# Fitting a minibinder to a flavin reductase surface

A surface that mixes exposed hydrocarbon with charged side chains and backbone polar groups poses a chemical problem: a binder must cover the greasy parts without stranding polar atoms away from water. Such a site, built largely of strands and loops on a flavin reductase family protein from Rhizobium meliloti, was approached here with a 77-residue minibinder. All structures and changes in binding described below were predicted by computer, and none was measured.

Target sequence: MDAVFNTTPTAIDKETLRSTFAVVPGPVSIITLGNRTERYGATAGSLISLSLEPPLIGFAMKRGSGLLMRLSLGTRFGVSVLAAGQEEAARDFAESERDRFERTPWCEESGVPRIDDALAWFACDVVARHEAGDHEIVVGLVTIAERSLRQALLFAERRFHAFSSHPANKDQSQ

Starting binder: MEFESPEEAGRYLVEHLGQPVEERRRAYAEALAWLFANGNDDFAAAFRGQSTDEMRQFLEVLRRDFTPEELRELAQR

The two are predicted to dock like this:
Amino acid sequence: MDAVFNTTPTAIDKETLRSTFAVVPGPVSIITLGNRTERYGATAGSLISLSLEPPLIGFAMKRGSGLLMRLSLGTRFGVSVLAAGQEEAARDFAESERDRFERTPWCEESGVPRIDDALAWFACDVVARHEAGDHEIVVGLVTIAERSLRQALLFAERRFHAFSSHPANKDQSQ
Amino acid sequence: MEFESPEEAGRYLVEHLGQPVEERRRAYAEALAWLFANGNDDFAAAFRGQSTDEMRQFLEVLRRDFTPEELRELAQR
Repeated sequence: MDAVFNTTPTAIDKETLRSTFAVVPGPVSIITLGNRTERYGATAGSLISLSLEPPLIGFAMKRGSGLLMRLSLGTRFGVSVLAAGQEEAARDFAESERDRFERTPWCEESGVPRIDDALAWFACDVVARHEAGDHEIVVGLVTIAERSLRQALLFAERRFHAFSSHPANKDQSQ
Repeated sequence: MEFESPEEAGRYLVEHLGQPVEERRRAYAEALAWLFANGNDDFAAAFRGQSTDEMRQFLEVLRRDFTPEELRELAQR
């Protein structure tokens, strides 16, 4: 009789993975596309800098999302990196793909929606999409980048946080 | 239409930037279909050796000449 206690690699369970990653602080962004008549947006927590030459940024989006289905090659999209105080916008754009722009001030910039008063803005065109398990990584060529002096919004431990400088930096003279 | 590499297809796309719109659309549709059929939906790879300005011009033309639906149809071939 064969042994019933074969050793197999222990697969990480999804809750352990989720709860462990939840402590990693990250930026909060809203990805936007479309125009005043037909507009879409979704919250993303995965914005990354990829390249300076060519100027590329990326983010991950779950496969099957309506926003991802609209991010075909060459599509223009906007990235509004949220500031502290924009937690309601982050929640509204995370819940569904319906028009969430009624409660969040925005304007049209470079042909796509831009969330008012954000920390940073990127206008992009899709140059690649790469499968990564249950997500795709979307790569955008940056055509406009702007920043403000606002305090960054972070997400960690299932809560929003405002970015604050390390106390050691407060001794900076001059 | 057959290319030896994604990079060759990218050069072909750049060479057609200045063509009349109907000729450019046809050339682009052929090169894009080839890229998608050969698993090359990474334009950074196709434009290796081209300038960032050429890549930007290509993307502007692509957006002007094709609807999102047309691009999805080419990708599904």

In the starting model, the binder's helix 4 lay across the target's strands, while Phe36, Asp42 and Phe43 contacted the region around target Leu73 and Val127. Each step was compared with the parent, meaning the best design up to that point.

## Step 1: p.Leu59Asn

The p.Leu59Asn mutation came out far behind in the prediction. Leu59, on helix 4, had rested against target Asp125, Val127 and Leu141, whereas the asparagine variant could not be placed reliably. A polar amide was probably a poor cover for the valine and leucine.

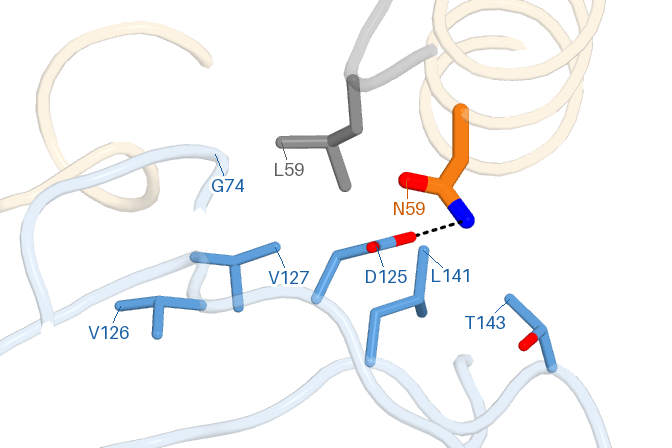
The p.Leu59Asn mutation near target Asp125, Val127 and Leu141, with the old side chain gray, the new one orange and target residues blue. Dashes in these pictures mark polar contacts in a single prediction; the text counts only contacts that most of the models share.

## Step 2: p.Leu71Val

The change p.Leu71Val was predicted to be neutral. On helix 5, leucine and valine alike only grazed target Ser72 and Leu73, so a smaller hydrocarbon apparently sufficed at this rim. The parent was kept.

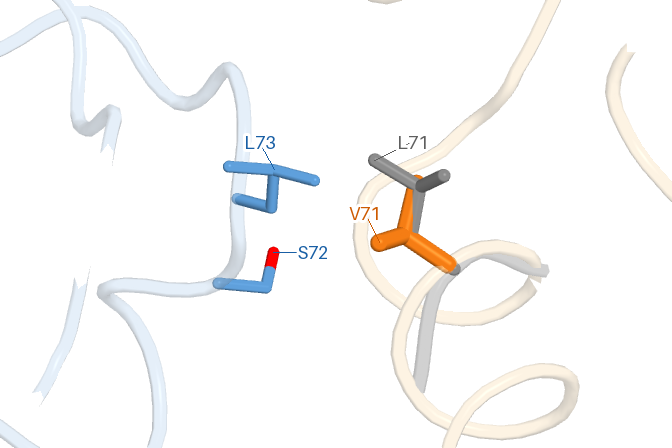
The p.Leu71Val mutation beside target Ser72 and Leu73.

## Step 3: p.Leu62Lys, p.Arg63Tyr and p.Arg72Lys

Together, p.Leu62Lys, p.Arg63Tyr and p.Arg72Lys underperformed badly in silico. Leu62 and Arg72 had made only glancing contacts, but Arg63 had formed a salt bridge with target Asp125 and a hydrogen bond to the Gly74 backbone. No dependable binding geometry emerged. Losing that bridge or bringing a lysine near target Leu73 could each have contributed.

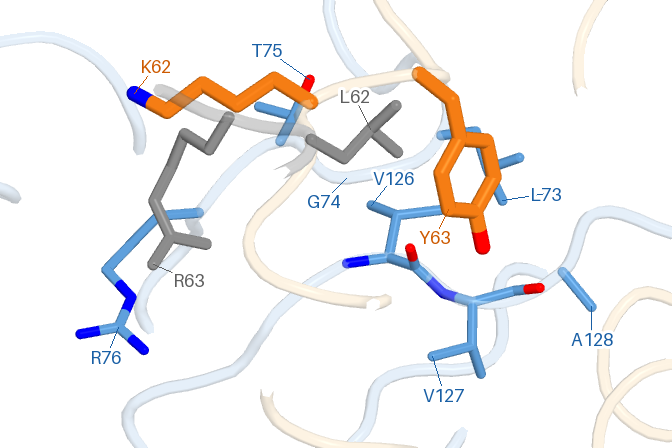
The p.Arg63Tyr and p.Leu62Lys mutations, overlaid on the parent's pose near target Leu73, Gly74 and Arg76.

## Step 4: p.Leu71Glu

By the score, p.Leu71Glu was greatly inferior, and its placement was uncertain. Leu71's faint contact with target Ser72 and Leu73 did not explain so large an effect. Since valine had been tolerated, the charge may have disturbed the binder's own packing or its approach to the target.

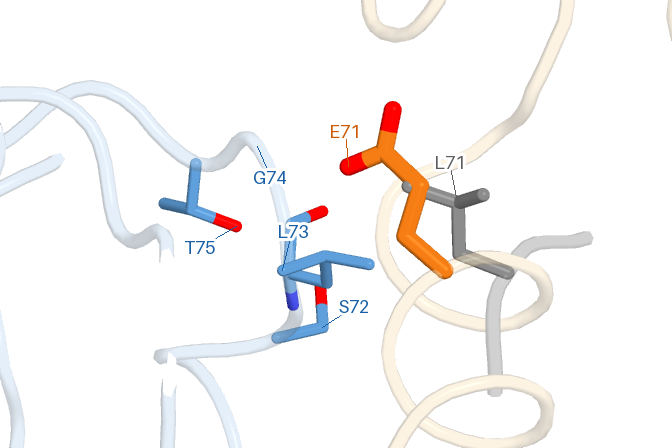
The p.Leu71Glu mutation near target Ser72, Leu73 and Gly74.

## Step 5: p.Asp41Glu, p.Asp42Tyr and p.Thr52Val

The combination of p.Asp41Glu, p.Asp42Tyr and p.Thr52Val was predicted to be deleterious. In the binder's loop, Asp41 had skimmed the target while Asp42 lay against target Ala128 and His130. Thr52, on helix 4, had hydrogen-bonded to target Glu53 and touched Pro55. A bulky tyrosine might have crowded the loop, but without a trustworthy model no single mutation could be blamed.

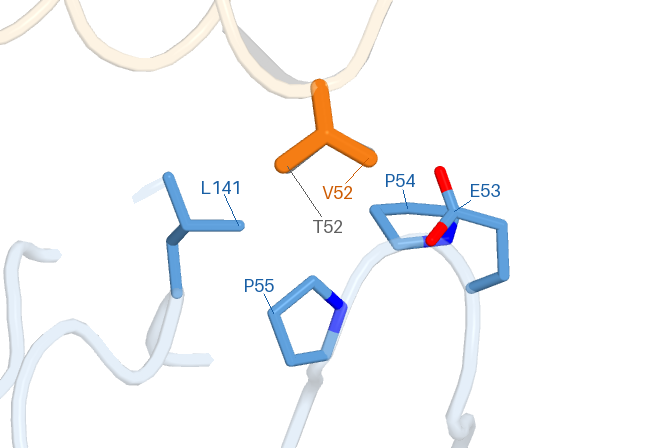
The p.Thr52Val mutation, overlaid on the parent's pose near target Glu53, Pro54 and Pro55.

## Step 6: p.Phe36Val and p.Leu71Tyr

Pairing p.Phe36Val with p.Leu71Tyr came out behind in the prediction, with no settled arrangement on the target. Phe36, on helix 2, had leaned on target Leu73, which Leu71 only brushed. Shrinking one side chain while enlarging the other may have upset the fit around that leucine.

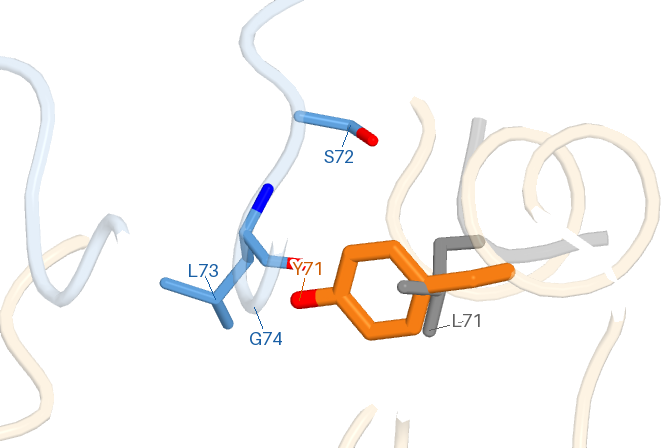
The p.Leu71Tyr mutation, overlaid on the parent's pose beside target Ser72, Leu73 and Gly74.

## Step 7: p.Asp41Glu, p.Arg56Gln and p.Arg63Met

The variant with p.Asp41Glu, p.Arg56Gln and p.Arg63Met was far inferior by the score and could not be positioned with confidence. It lengthened the loop's acidic side chain and removed positive charge from helix 4, where Arg56 had contacted target Thr143. Methionine could not replace Arg63's salt bridge to target Asp125, a plausible but unisolated cause.

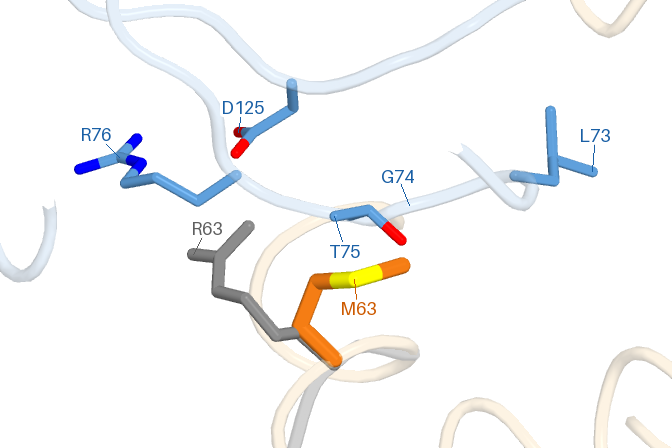
The p.Arg63Met mutation, overlaid on the parent's pose near target Gly74, Arg76 and Asp125.

## Step 8: p.Gly10Ala

In silico, p.Gly10Ala outperformed the parent by a wide margin and replaced it. Neither residue at this helix 1 position had a lasting contact with the target. Elsewhere, binder Asp41 and Ala44 gained backbone-to-backbone hydrogen bonds with target Arg129 and Val127, respectively, and Ala44 also nestled against Val127.

Alanine favors a helix more than flexible glycine does, so the added methyl group may have steadied the fold and, indirectly, the binding face.

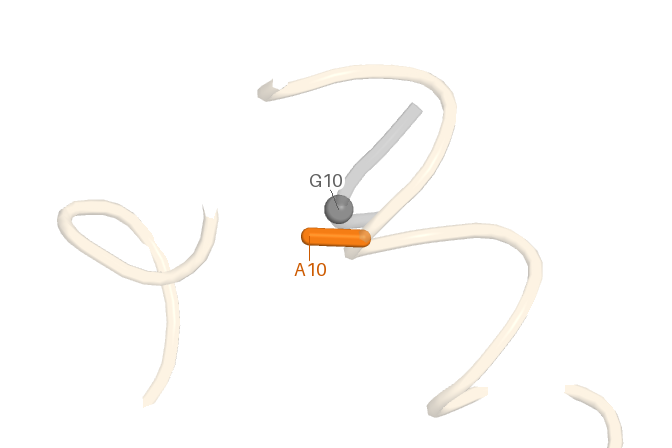
The p.Gly10Ala mutation, with no target residue close enough to be drawn.

## Step 9: p.Asp41Gln, p.Met55Asn and p.Arg56Gln

Introducing p.Asp41Gln, p.Met55Asn and p.Arg56Gln was predicted to be strongly deleterious, and the complex became ill-defined. In the new parent, Asp41 had bonded through its backbone to target Arg129, Met55 had covered Pro54 and Leu141, and Arg56 had scarcely reached Leu141. A short amide over Met55's nonpolar patch was a likely liability, though it was not tested alone.

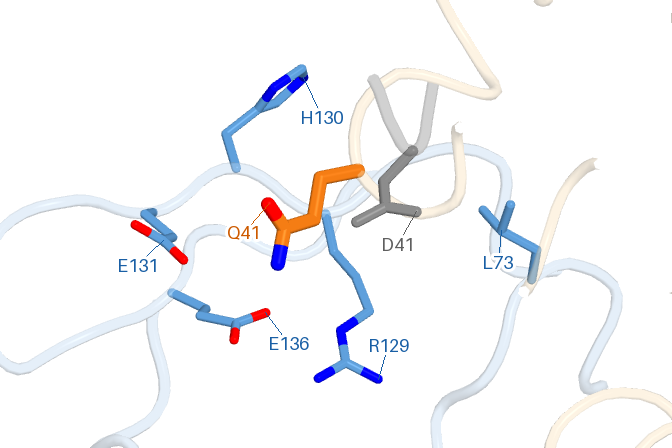
The p.Asp41Gln mutation near target Arg129, His130 and Glu131.

## Step 10: p.Asp41Asn, p.Met55Trp and p.Arg63His

With p.Asp41Asn, p.Met55Trp and p.Arg63His, the design fell far behind in the prediction. Asn41 kept the backbone bond to target Arg129, and Trp55 extended methionine's coverage to target Leu56 and Val127. His63 made hydrogen bonds to target Gly74 and Asp125, but the salt bridge was gone, as was binder Ala44's packing against Val127.

Broader contact was therefore no guarantee of better predicted binding. The indole may have been too bulky, or histidine a poor substitute for a full charge.

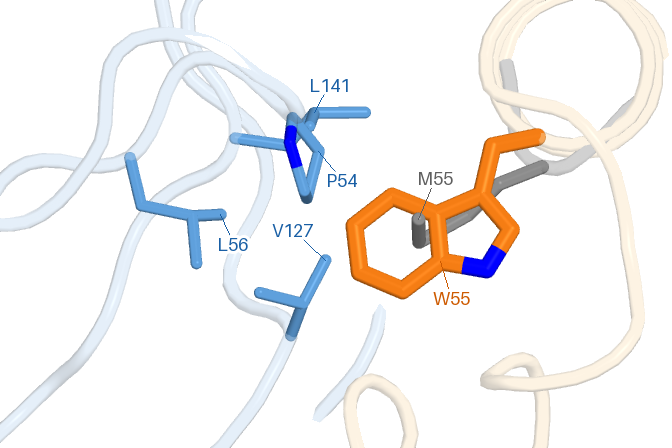
The p.Met55Trp mutation against target Pro54, Leu56, Val127 and Leu141.

## Step 11: p.Phe43His

On its own, p.Phe43His underperformed severely in silico. Phe43, on helix 3, had lain against target Leu73 and Val127 while its backbone bonded to Val127. Histidine gave no credible docking arrangement, suggesting that a polar ring did not suit these hydrocarbon neighbors.

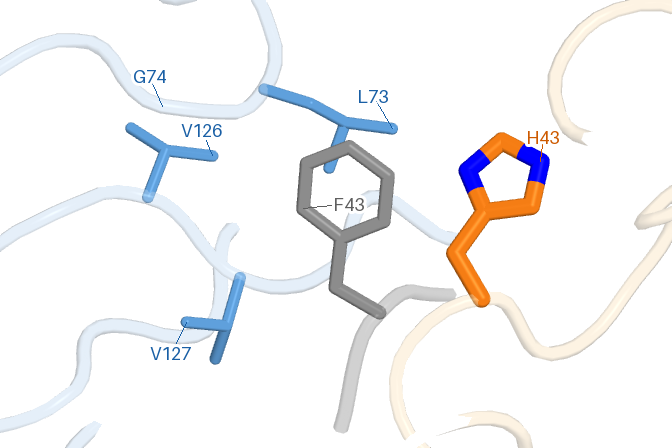
The p.Phe43His mutation, overlaid on the parent's pose near target Leu73 and Val127.

## Step 12: p.Phe36Leu, p.Asn40His and p.Phe43Met

The set p.Phe36Leu, p.Asn40His and p.Phe43Met proved much inferior by the score, and its orientation was unresolved. Both phenylalanines had pressed on target Leu73, while Asn40, in the loop, had hardly touched target Arg129. Removing both rings at once may have loosened this corner, although the new histidine could also have mattered.

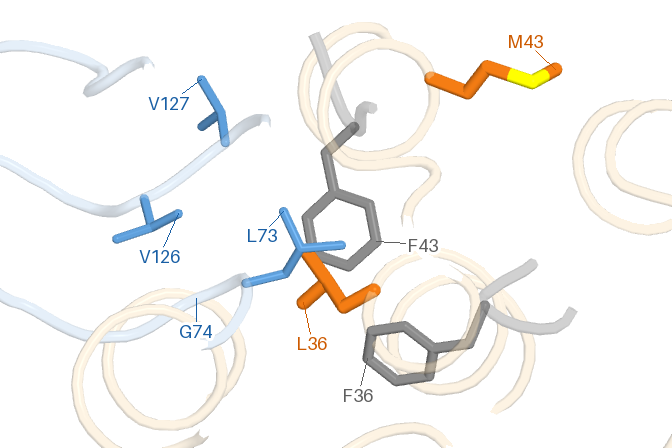
The p.Phe43Met and p.Phe36Leu mutations, overlaid on the parent's pose near target Leu73 and Val127.

## Step 13: p.Asp42Gly

A strongly deleterious effect was predicted for p.Asp42Gly, which left the binding mode in doubt. Asp42 had sat against target Ala128 and His130. Glycine removed that side chain and probably made the loop more flexible, just where its neighbors formed backbone bonds to the target.

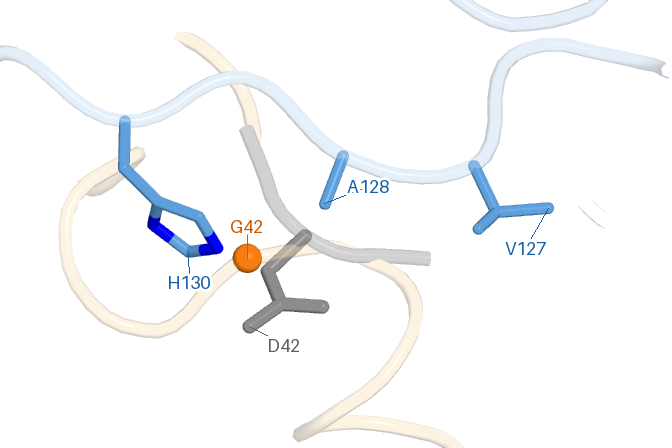
The p.Asp42Gly mutation near target Val127, Ala128 and His130.

## Step 14: p.Phe36Val and p.Arg63Tyr

Combining p.Phe36Val and p.Arg63Tyr put the design far behind in the prediction, without a reliable model of the complex. Valine offered less reach toward target Leu73, and tyrosine could not form a salt bridge with Asp125. Binder Arg63 lay close to the like-charged target Arg76, but any relief from that repulsion apparently did not offset the losses.

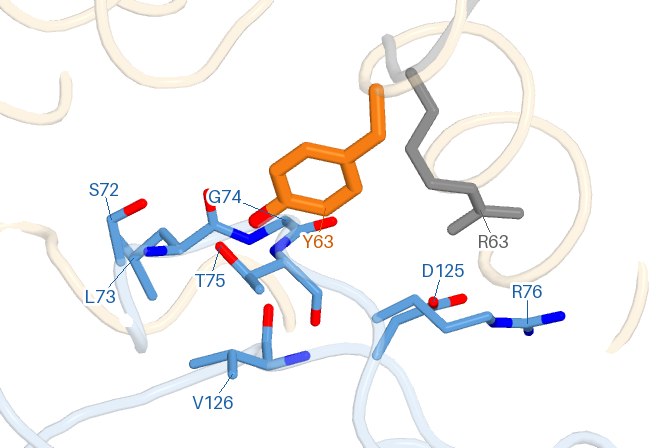
The p.Arg63Tyr mutation, overlaid on the parent's pose near target Gly74, Arg76 and Asp125.

## Step 15: p.Phe43Met and p.Thr52Val

The pair p.Phe43Met and p.Thr52Val was predicted to be beneficial and became the parent. Met43 preserved the packing on target Leu73 and Val127 and the backbone bond to Val127. Val52 gave up threonine's hydrogen bond to target Glu53 but covered Pro54 as well as Pro55, a reasonable match of hydrocarbon to proline rings.

Binder Asp42 gained a hydrogen bond to target His130, Ala44 reached target Leu56, and Leu62 settled against Leu73, while the backbone bonds from step 8 disappeared. Both mutations had appeared in losing combinations, which showed how companions can obscure an acceptable change. Neither could be credited alone.

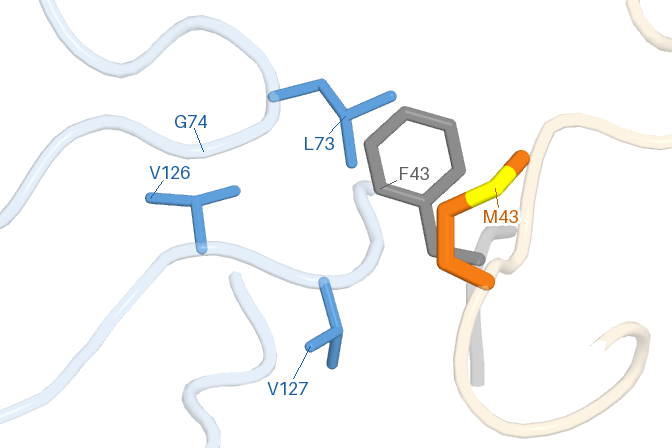
The p.Phe43Met mutation beside target Leu73 and Val127.

## Step 16: p.Leu62Met

The seemingly mild p.Leu62Met underperformed the parent heavily in silico. Leucine, on helix 4, had fitted against target Leu73, whereas methionine merely brushed Leu73 and Gly74. Binder Asp42 also lost its bond to target His130, and Leu59 its contact with Asp125. A flexible, unbranched chain may have supported this edge less well.

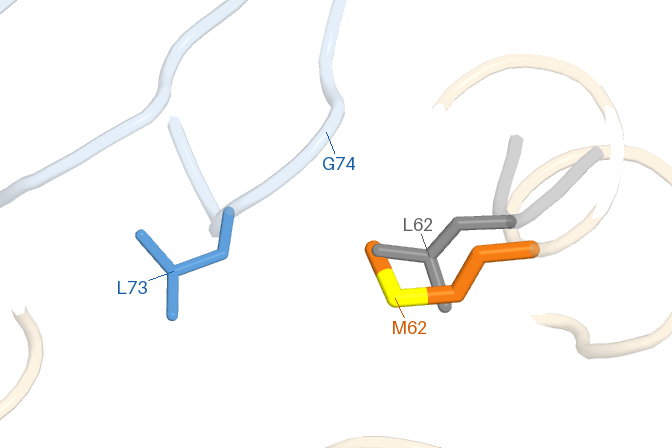
The p.Leu62Met mutation beside target Leu73 and Gly74.

## Step 17: p.Asp41Thr, p.Leu62Val and p.Leu71Ile

The trio p.Asp41Thr, p.Leu62Val and p.Leu71Ile came out ahead in the prediction and was retained. Thr41 hydrogen-bonded to the backbone of target Arg129, which aspartate had only skimmed in the parent. Val62 maintained contact with target Leu73, and Ile71 had no persistent target contact.

Binder Met55 now reached target Val127, and Leu59 spread onto Leu73 and Gly74, although Phe36 lost its contact with Leu73. The shorter branched residue at 62 may have let helix 4 settle closer, but the individual contributions were not separated.

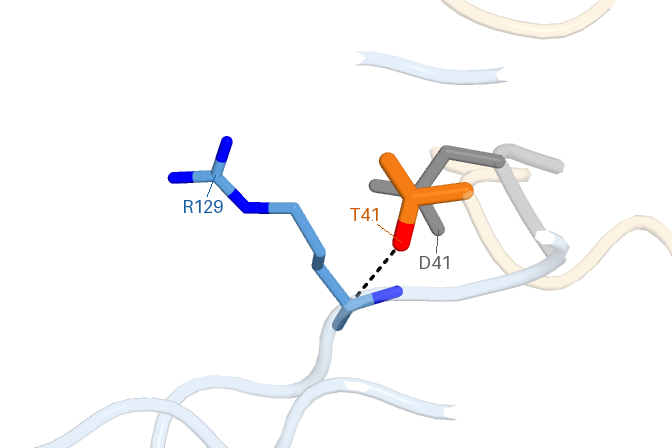
The p.Asp41Thr mutation beside target Arg129.

## What this target wants from a binder

The best design came from step 17 and carried p.Gly10Ala, p.Asp41Thr, p.Phe43Met, p.Thr52Val, p.Leu62Val and p.Leu71Ile. It was far superior to the start by the score, with a confidently modelled interface.

Final binder: MEFESPEEAARYLVEHLGQPVEERRRAYAEALAWLFANGNTDMAAAFRGQSVDEMRQFLEVVRRDFTPEEIRELAQR

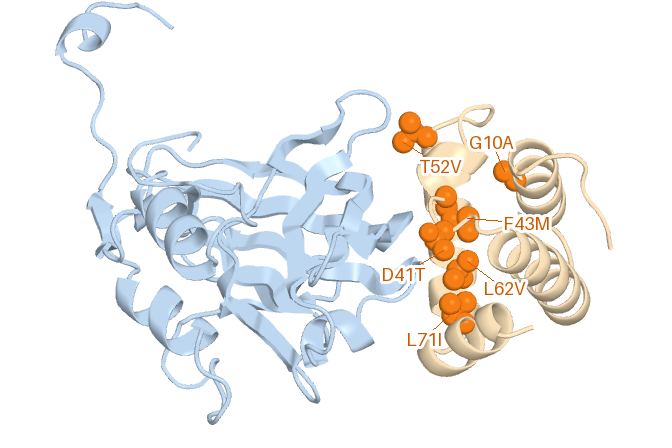
The final complex, with the target pale blue, the binder pale orange and side chains that differ from the start shown as orange spheres.

The predictions favored nonpolar cover for target Leu73, Val127 and Leu141, supplied by binder Met43, Ala44, Met55, Leu59 and Val62, with Val52 over target Pro54 and Pro55. Shape appeared to matter too: position 43 accepted phenylalanine or methionine, while position 62 did best with branched hydrocarbons.

Around that patch, the models favored binder Arg63 opposite target Asp125, Asp42 against Ala128 and His130, and hydrogen bonds to the target backbone from Thr41 and the main chain of Met43. Away from the main contacts, they preferred alanine to glycine at binder position 10 and accepted aliphatic residues at 71.

The clearest mutations to avoid, each predicted to be deleterious alone, were polar residues at binder positions 43 and 59, glycine at 42, methionine at 62 and glutamate at 71. Every variant that replaced Phe36, Met55 or Arg63 also fell behind in the prediction, though always alongside other mutations.